# Reading a predicted nanobody interface on Kinase-associated lipoprotein B

The target is Kinase-associated lipoprotein B from Mammaliicoccus, possibly one domain of it: MLYQFPHKTGQYVVEIIDEKGEEKLIQVLAVLKHPRQGDIHNPNEVENVFFHERKALSKYEKRYTSPQFLKEYTLELPDYISSLKSALNELEDKMSKRDNAYSKEALKCIQQLKLDYERQYKTNF
The starting binder is a nanobody, numbered like the target from 1 straight along the chain: QVQLVESGGGSVQAGGSLRLSCAASGSEFILLNLGWFRQAPGKEREGVAALNYLEGKTYYADSVKGRFTVSLDNAKNTVYLQMNSLKPEDTALYYCAADDWYSSSGLSAELYDYWGQGTQVTVSA

In silico complex, binder last:
């Protein structure tokens, strides 16, 4: 059974691989939404914040979560690298359509992420 | 495609109450931020109330605190705005908005990706 899982670093397709009490142990299979760039606690701010690039969770990365945050995923499971490319491109497209200081900084992070992912996965992004 | 459909608008006397509903459908992603915005004739759109599902955090404009309550019914994918002690200055077109990012979007309209068509609220003196 596949699930959609929201996380502070994006949204993902996951599967449950174990349980601990009321929590589920899930592992990442694909990326649906790439993380926003910048400071998690000061979203869309650039002034007086530490503006960081943020990577999506890797394939098979594991987390515990409450089952209330899991929604059944009934679509086909995409290839992890293909899903990561698509999610990053979607974020890039969204930031490119905005004309503000935040989106400009986010685009810089996205360009660096493409280089980082190219090195990690040995394919163009 | 994500569709947001507002309902529950209408005319009411000052001091009365209305409950707005916004039904969400068609999302490939879990909608994490849901908000209500309003625009009166000749004025700029302003944030009214919002919530973040993942963090459980709510936001209210100062002008509506104590009178309006935003809530979510997960089973129905519906967000509500309970409006009590209505005033003529609450007269406006009310919009539902949503996005699927983990971090709170609060009352910042620019952060919301999906918008409804609006429902009119008219408060008579």
């Amino acid at each position: 059974m596949l699930y959609q899982f929201p996380h502070k670093t994006g949204q993902y397709v996951v599967e449950i691989i174990d349980e601990k009490g009321e929590e589920k142990l899930i592992q990442v299979l694909a990326v649906l939404k790439h993380p926003r760039q910048g400071d998690i606690h000061n979203p869309n701010e650039v002034e007086n914040v530490f503006f960081h690039e943020r990577k999506a969770l890797s394939k098979y990365e594991k987390r515990y979560t409450s089952p209330q945050f899991l929604k059944e995923y009934t679509l086909e499971l995409p290839d992890y690298i293909s899903s990561l490319k698509s999610a990053l491109n979607e974020l890039e497209d969204k930031m490119s359509k905005r004309d503000n200081a935040y989106s400009k900084e986010a685009l810089k992070c996205i360009q660096q992420l493409k280089l980082d992912y190219e090195r990690q996965y040995k394919t163009n992004f | 495609q994500v569709q947001l459909v507002e309902s529950g608008g209408g005319s009411v006397q000052a001091g009365g109450s209305l409950r707005l509903s916004c039904a969400a459908s068609g999302s490939e992603f879990i909608l994490l931020n849901l908000g209500w915005f309003r625009q009166a004739p000749g004025k700029e759109r302003e944030g009214v109330a919002a919530l973040n599902y993942l963090e459980g955090k709510t936001y209210y404009a100062d002008s509506v605190k104590g009178r309006f309550t935003v809530s979510l019914d997960n089973a129905k994918n519906t967000v509500y705005l309970q409006m009590n002690s209505l005033k003529p200055e609450d007269t406006a077109l009310y919009y539902c908005a949503a996005d699927d990012w983990y971090s709170s979007s609060g009352l910042s309209a620019e952060l919301y990706d999906y918008w409804g068509q609006g429902t009119q609220v008219t408060v008579s003196a």

Every structure and every binding result below is computed by a model; nothing here has been measured.

## Leu32 and the two ends of CDR3

The first mutant carries three swaps: Leu32 to Arg in CDR1, and Asp99 to Glu and Asp113 to Val in CDR3. It ranks worse than the parent, which stays as the starting design. In the parent, the binder's Leu32 packs against the target's Pro6, Asp99 only grazes Arg36, and Asp113 packs on Lys94 while forming salt bridges with Lys94 and Arg98. The model gives no reliable pose for the mutant, so its new contacts can't be read. One likely factor is that valine has no charge with which to hold those two basic residues, though the three swaps can't be separated.

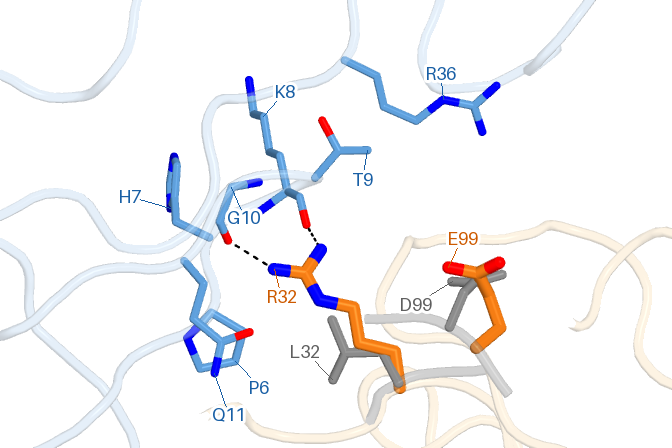
Close-up of Leu32 to Arg and Asp99 to Glu, with the old side chains in gray, the new ones in orange and target residues including Pro6, Lys8, Gln11 and Arg36 in blue. Here and below, any dashes link polar atoms that lie close in one sampled model; the discussion ignores those that don't recur across predictions.

## Position 54 in CDR2

Next comes a single swap, Leu54 to Pro, and the predicted affinity falls. Leu54 sits in CDR2, where its side chain packs on the target's Pro6 and Phe69, a small greasy patch. The mutant's pose is too uncertain to show what replaces that packing. Proline is still nonpolar, so polarity isn't the issue; its smaller, more rigid side chain probably covers the patch less well. The parent is unchanged.

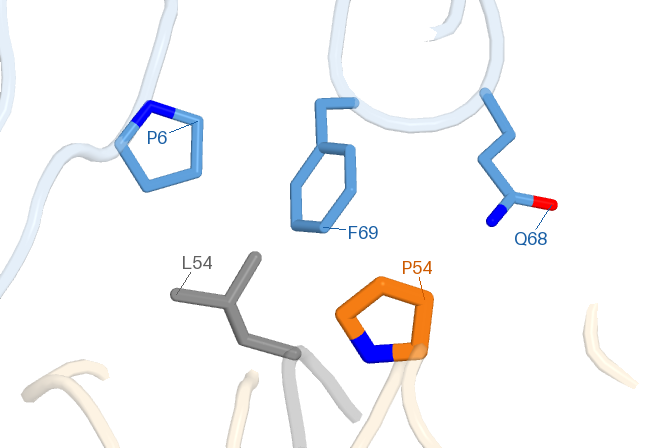
Close-up of Leu54 to Pro, with the target's Pro6, Gln68 and Phe69.

The same position is then given a charge: Leu54 to Arg, again alone. This mutant is also predicted to bind more weakly than the parent. The contacts at stake are the same, Pro6 and Phe69 on the target, and again the model offers no trustworthy pose. Arginine is long enough to reach the patch, but its charge is probably a poor match for two nonpolar neighbors. The starting design remains the parent.

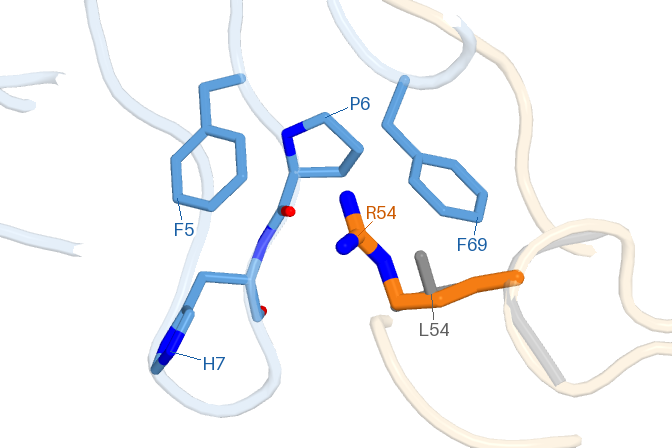
Close-up of Leu54 to Arg, laid onto the earlier design's pose, with the target's Phe5, Pro6, His7 and Phe69.

## CDR1 and CDR3 changed together

The fourth mutant has four swaps: Leu32 to His in CDR1, plus Asp99 to Trp, Tyr102 to Gln and Glu110 to Trp in CDR3. The modelled interaction gets weaker, and the parent is kept. The binder's Tyr102 does the most work of the four in the parent: it packs on the target's His7, Lys8 and Ile40, and its side chain hydrogen-bonds to the backbone of Lys8. Leu32 packs on Pro6, while Asp99 and Glu110 make only light contact with Arg36 and Arg98. Nothing dependable can be read from the mutant's pose. Glutamine has no aromatic ring to keep up Tyr102's packing, which may contribute, but any of the four could be to blame.

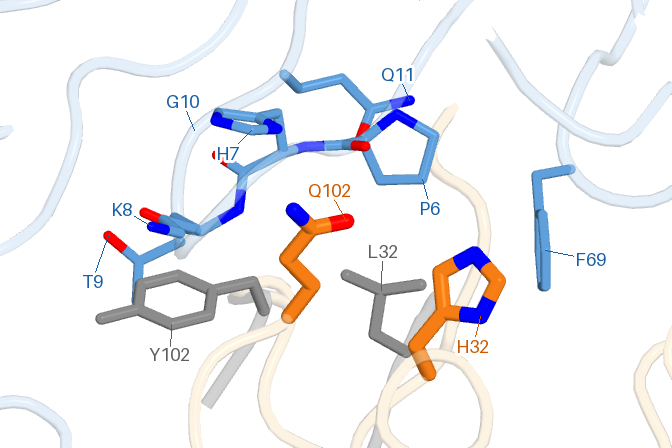
Close-up of Tyr102 to Gln and Leu32 to His, with target residues including Pro6, His7, Lys8 and Phe69.

Mutant five combines Phe29 to Leu in CDR1 with Ser103 to Thr, Ser104 to Ile and Tyr114 to Asn in CDR3. It ranks below the parent, so none of these swaps is carried forward. Phe29 packs on the target's Lys33 in the parent. The other three are marginal: Ser103 lies close to Arg36, Ile40 and Pro43, Ser104 to Pro43, and Tyr114 to Lys33, all lightly. Once more the model doesn't commit to a pose. Losing the aromatic ring beside Lys33 may matter, but the group can't be untangled.

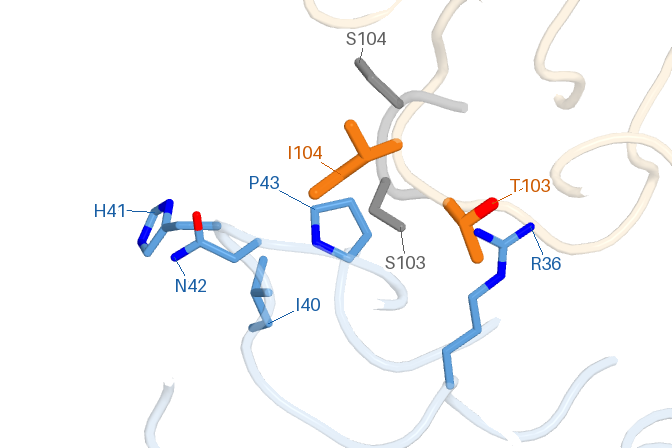
Close-up of Ser103 to Thr and Ser104 to Ile, laid onto the earlier design's pose, with target residues including Arg36, Ile40 and Pro43.

## Position 30 in CDR1

The sixth mutant is one swap, Ile30 to Phe, and it is predicted to bind far more tightly. It becomes the new parent. Ile30 packs on the target's Gln4, Pro6 and Lys71, and its backbone hydrogen-bonds to Gln11. Phe30 keeps every one of those contacts. The visible gains are elsewhere in the binder: Leu54 now also packs on His7, and Trp101 packs on Lys33 and makes a side-chain hydrogen bond to the backbone of His34. A larger, aromatic side chain probably fills this spot better. Because the swap is alone, the credit is clearly its own.

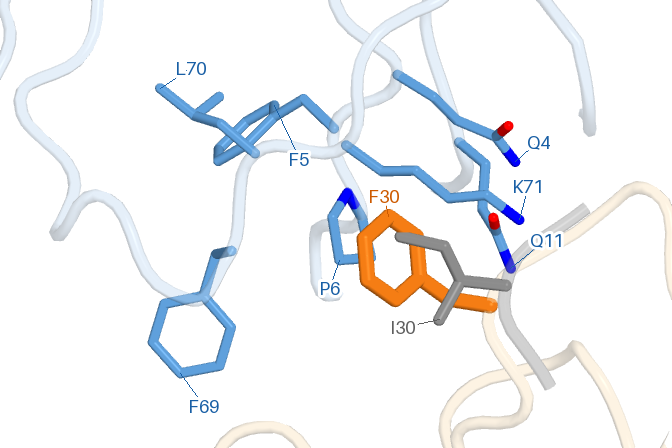
Close-up of Ile30 to Phe, with target residues including Gln4, Pro6, Gln11 and Lys71.

## The middle of CDR3

With Phe30 in place, the next mutant takes four neighboring CDR3 swaps: Asp100 to Asn, Ser103 to Ala, Ser104 to Trp and Ser105 to Thr. Predicted affinity falls sharply, and the parent stands. Asp100 starts with a salt bridge to the target's Lys33, packing on the same lysine and a backbone hydrogen bond to Gln11. Asn100 keeps only the backbone bond. Trp104 gains packing on Pro43, Ala103 and Thr105 touch Arg36 lightly, and Ser27 and Phe29 pick up contacts with Lys71 and Gln4. Trp101, however, loses its bond to the His34 backbone. Asparagine is neutral, so the lost charge pairing with Lys33 is a reasonable suspect, not a proven one.

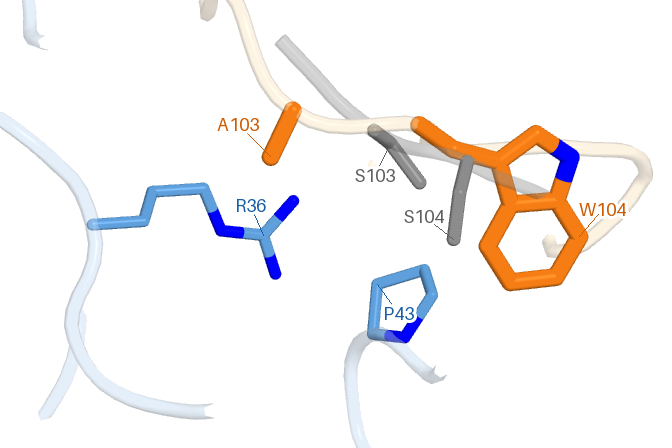
Close-up of Ser104 to Trp and Ser103 to Ala, with the old binder laid onto the new pose and the target's Arg36 and Pro43.

Mutant eight is Gly106 to Val on its own, and it ranks about level with the parent. Gly106 has no steady contact with the target, and neither does Val106. With nothing gained or lost at the interface, a flat result is what one would expect. The swap is not carried forward.

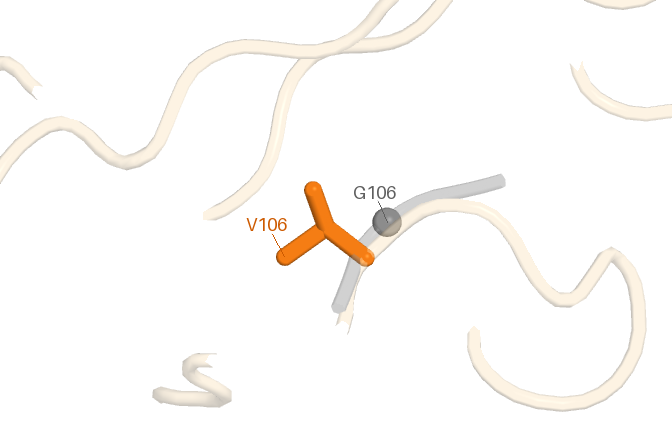
Close-up of Gly106 to Val, with no target residue close enough to be drawn.

The ninth mutant swaps Phe30 back to Ile and adds Asp100 to Glu, Ser103 to Asp and Leu111 to Thr. It ranks far worse, and the parent keeps Phe30. Several contacts look fine: Glu100 retains the salt bridge to the target's Lys33 and the backbone bond to Gln11, although it now sits near the like-charged Glu90, and Asp103 gains salt bridges to Arg36 and Arg54. Thr111 trades light contact with Pro43 and Asn44 for light contact with Lys94 and Arg98. Ile30 lists the same contacts as Phe30, so the contacts alone don't explain the drop. The previous single swap at position 30 suggests that losing the larger aromatic side chain could account for much of it; the other three swaps stay unresolved.

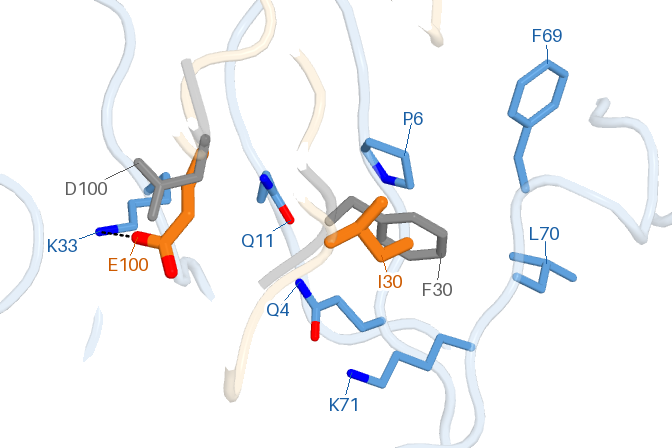
Close-up of Phe30 to Ile and Asp100 to Glu, with target residues including Gln4, Pro6, Gln11 and Lys33.

## CDR3 against the basic patch

Mutant ten has three CDR3 swaps: Trp101 to Glu, Ser105 to Gly and Leu111 to Phe. It is predicted to bind more tightly and becomes the parent. Trp101 had packed on the target's Lys33, Arg36, Leu91 and Lys94, with a side-chain bond to the His34 backbone. Glu101 gives up most of that packing but stays on Arg36 and forms salt bridges with Arg36 and Lys94. Phe111 now packs on Pro43, which Leu111 only brushed, while Gly105 loses a faint contact with the same proline. A negative charge between two positive ones is sensible chemistry, but the gain belongs to the trio.

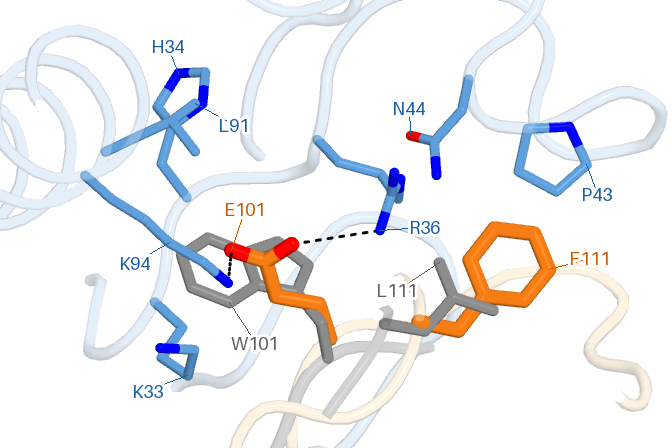
Close-up of Trp101 to Glu and Leu111 to Phe, with target residues including Lys33, Arg36, Pro43 and Lys94.

The eleventh mutant brings Asn33 to Leu in CDR1, Tyr53 to Val in CDR2, and Asp99 to Ser and Tyr102 to Trp in CDR3. It ranks better than its parent and replaces it. Val53 is a local loss: Tyr53's side-chain bond to the Gln68 backbone goes, and its packing on Phe69 shrinks to a light touch. Leu33 adds only slight contact with Arg36. In CDR3, Ser99 hydrogen-bonds to Arg36, and Trp102 keeps packing on Lys8, drops Ile40 and gains a backbone bond to Arg36. Glu101 adds a backbone bond to Arg36, and Ser103 and Ser104 both bond to Asp39. The added polar contacts in CDR3 probably outweigh the loss at position 53, though no single swap can claim the result.

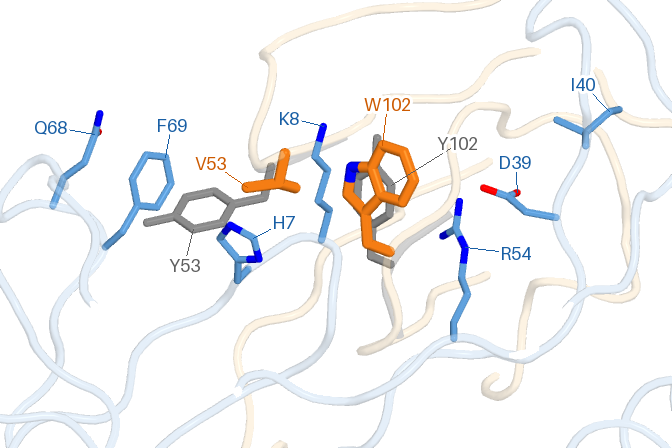
Close-up of Tyr102 to Trp and Tyr53 to Val, with target residues including Lys8, Asp39, Ile40 and Phe69.

## Position 30 alongside CDR3

Now Phe30 to Met is combined with Tyr59 to Trp in CDR2 and with Asp100 to Lys and Ser103 to Asn in CDR3. The modelled interaction becomes much weaker, and the parent stays. In that parent, Phe30 packs on the target's Gln4, Pro6, Phe69 and Lys71, Tyr59 packs on Pro43, Asp100 pairs with Lys33, and Ser103 bonds to Asp39. The mutant's pose is unreliable. Lys100 would put a positive charge where the parent pairs a negative one with Lys33, which probably hurts, but the share of each swap is unknown.

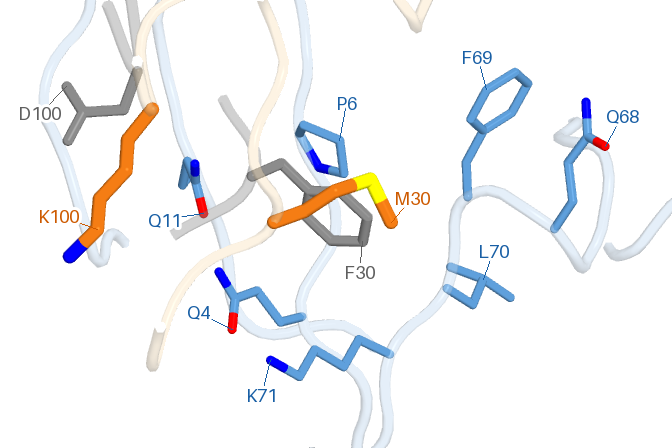
Close-up of Phe30 to Met and Asp100 to Lys, with target residues including Gln4, Pro6, Gln11 and Lys33's neighbor in the wider patch, Lys71.

Mutant thirteen carries Phe30 to Ser, Leu54 to Met, Ser104 to Arg and Phe111 to Tyr. It, too, ranks far below the parent, which is retained. Beyond Phe30's packing, the parent has Leu54 on the target's Pro6, His7 and Phe69, Ser104 bonded to Asp39 and to the backbone of Ile40, and Phe111 packed on Arg36, Asp39, Ile40 and the target's own Tyr102. No dependable pose shows what survives. Serine is small and polar, so it probably can't replace Phe30's packing; the other swaps may add to the damage.

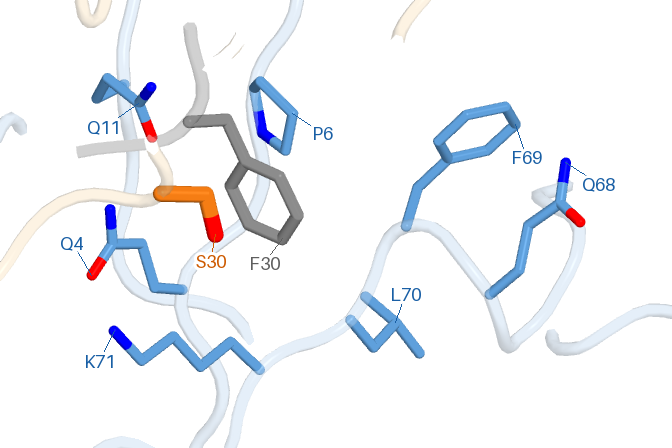
Close-up of Phe30 to Ser, with target residues including Gln4, Pro6, Phe69 and Lys71.

The next set is Phe30 to Tyr, Glu101 to Arg, Ser104 to Thr and Leu107 to Ile. Predicted affinity drops by a large margin, and the parent holds. Glu101 has salt bridges to the target's Arg36 and Lys94, and Leu107 packs on Val46; Phe30 and Ser104 have the contacts already described. The model again leaves the new arrangement unclear. Arg101 would bring positive charge toward a positive patch, the likeliest problem here, but Tyr30, Thr104 and Ile107 aren't cleared or convicted.

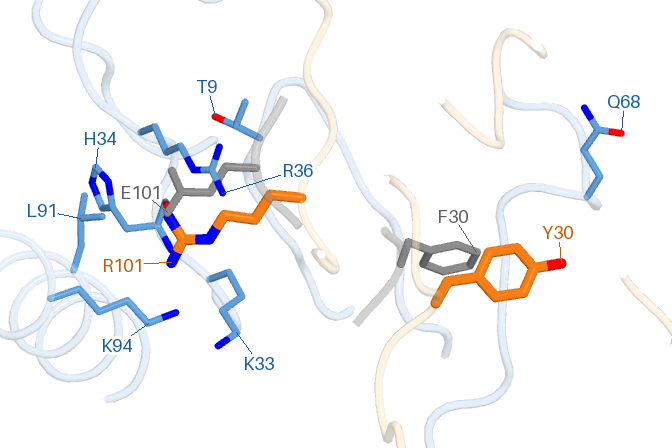
Close-up of Glu101 to Arg and Phe30 to Tyr, with target residues including Lys33, Arg36, Leu91 and Lys94.

## Both edges of the interface

The fifteenth mutant joins Glu28 to Ile and Leu32 to Arg in CDR1 with Ser99 to Pro and Asp100 to Trp in CDR3. It is predicted to bind far more weakly, so the parent is unchanged. Glu28 contributes a backbone bond to the target's Gln4, Leu32 packs on Pro6, Ser99 bonds to Arg36, and Asp100 pairs with Lys33. There is no firm pose to compare. Trp100 has no charge to offer Lys33, which probably costs something, but the four effects are mixed.

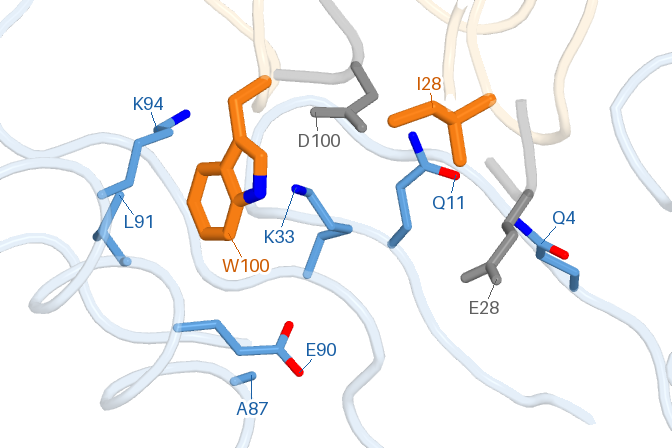
Close-up of Asp100 to Trp and Glu28 to Ile, laid onto the earlier design's pose, with target residues including Gln4, Gln11, Lys33 and Glu90.

## The design that comes out

The best design overall is the eleventh mutant, which ranks far better than the start in the predictions: QVQLVESGGGSVQAGGSLRLSCAASGSEFFLLLLGWFRQAPGKEREGVAALNVLEGKTYYADSVKGRFTVSLDNAKNTVYLQMNSLKPEDTALYYCAASDEWSSGGLSAEFYDYWGQGTQVTVSA

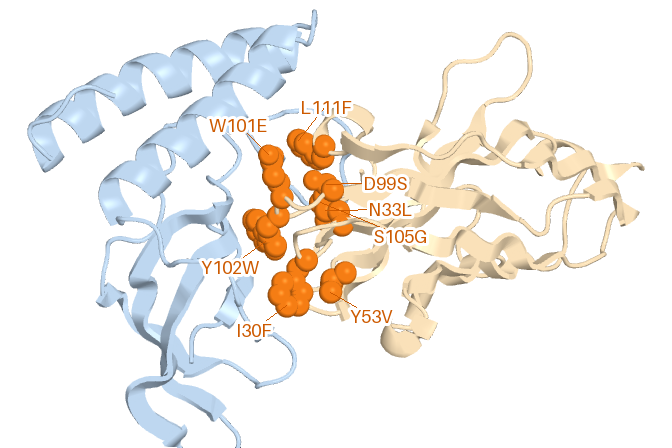
The whole final complex, with the target in pale blue, the binder in pale orange and the side chains that differ from the start as orange spheres.

## What this target wants from a binder

The predictions favor a greasy CDR1 and CDR2 surface against the target's Pro6 and Phe69. Position 30 is the clearest lesson: Phe beats Ile by a wide margin when tested alone. Met, Ser and Tyr appear only in losing groups, so their individual costs are unknown. Keep Leu at 54, where Pro and Arg each lose alone. Leu32 is also best left, though Arg and His were tried only in company.

In CDR3, the predictions favor negative charge facing the target's Lys33, Arg36, Lys94 and Arg98. Asp100, Glu101 and Asp113 supply it in the final design. Avoid neutral or positive side chains at 100 and positive ones at 101, with the caution that all of those swaps came in groups. Even Glu at 100 appears only in a losing group.

An aromatic side chain at 102 suits Lys8, and Phe at 111 packs well near Arg36 and Ile40; both arrived in winning groups. Small, polar Ser at 103 and 104 fits the bonds to Asp39, and every replacement tried there sits in a losing group. Position 106, by contrast, seems indifferent to Val, so it is a poor place to look for gains.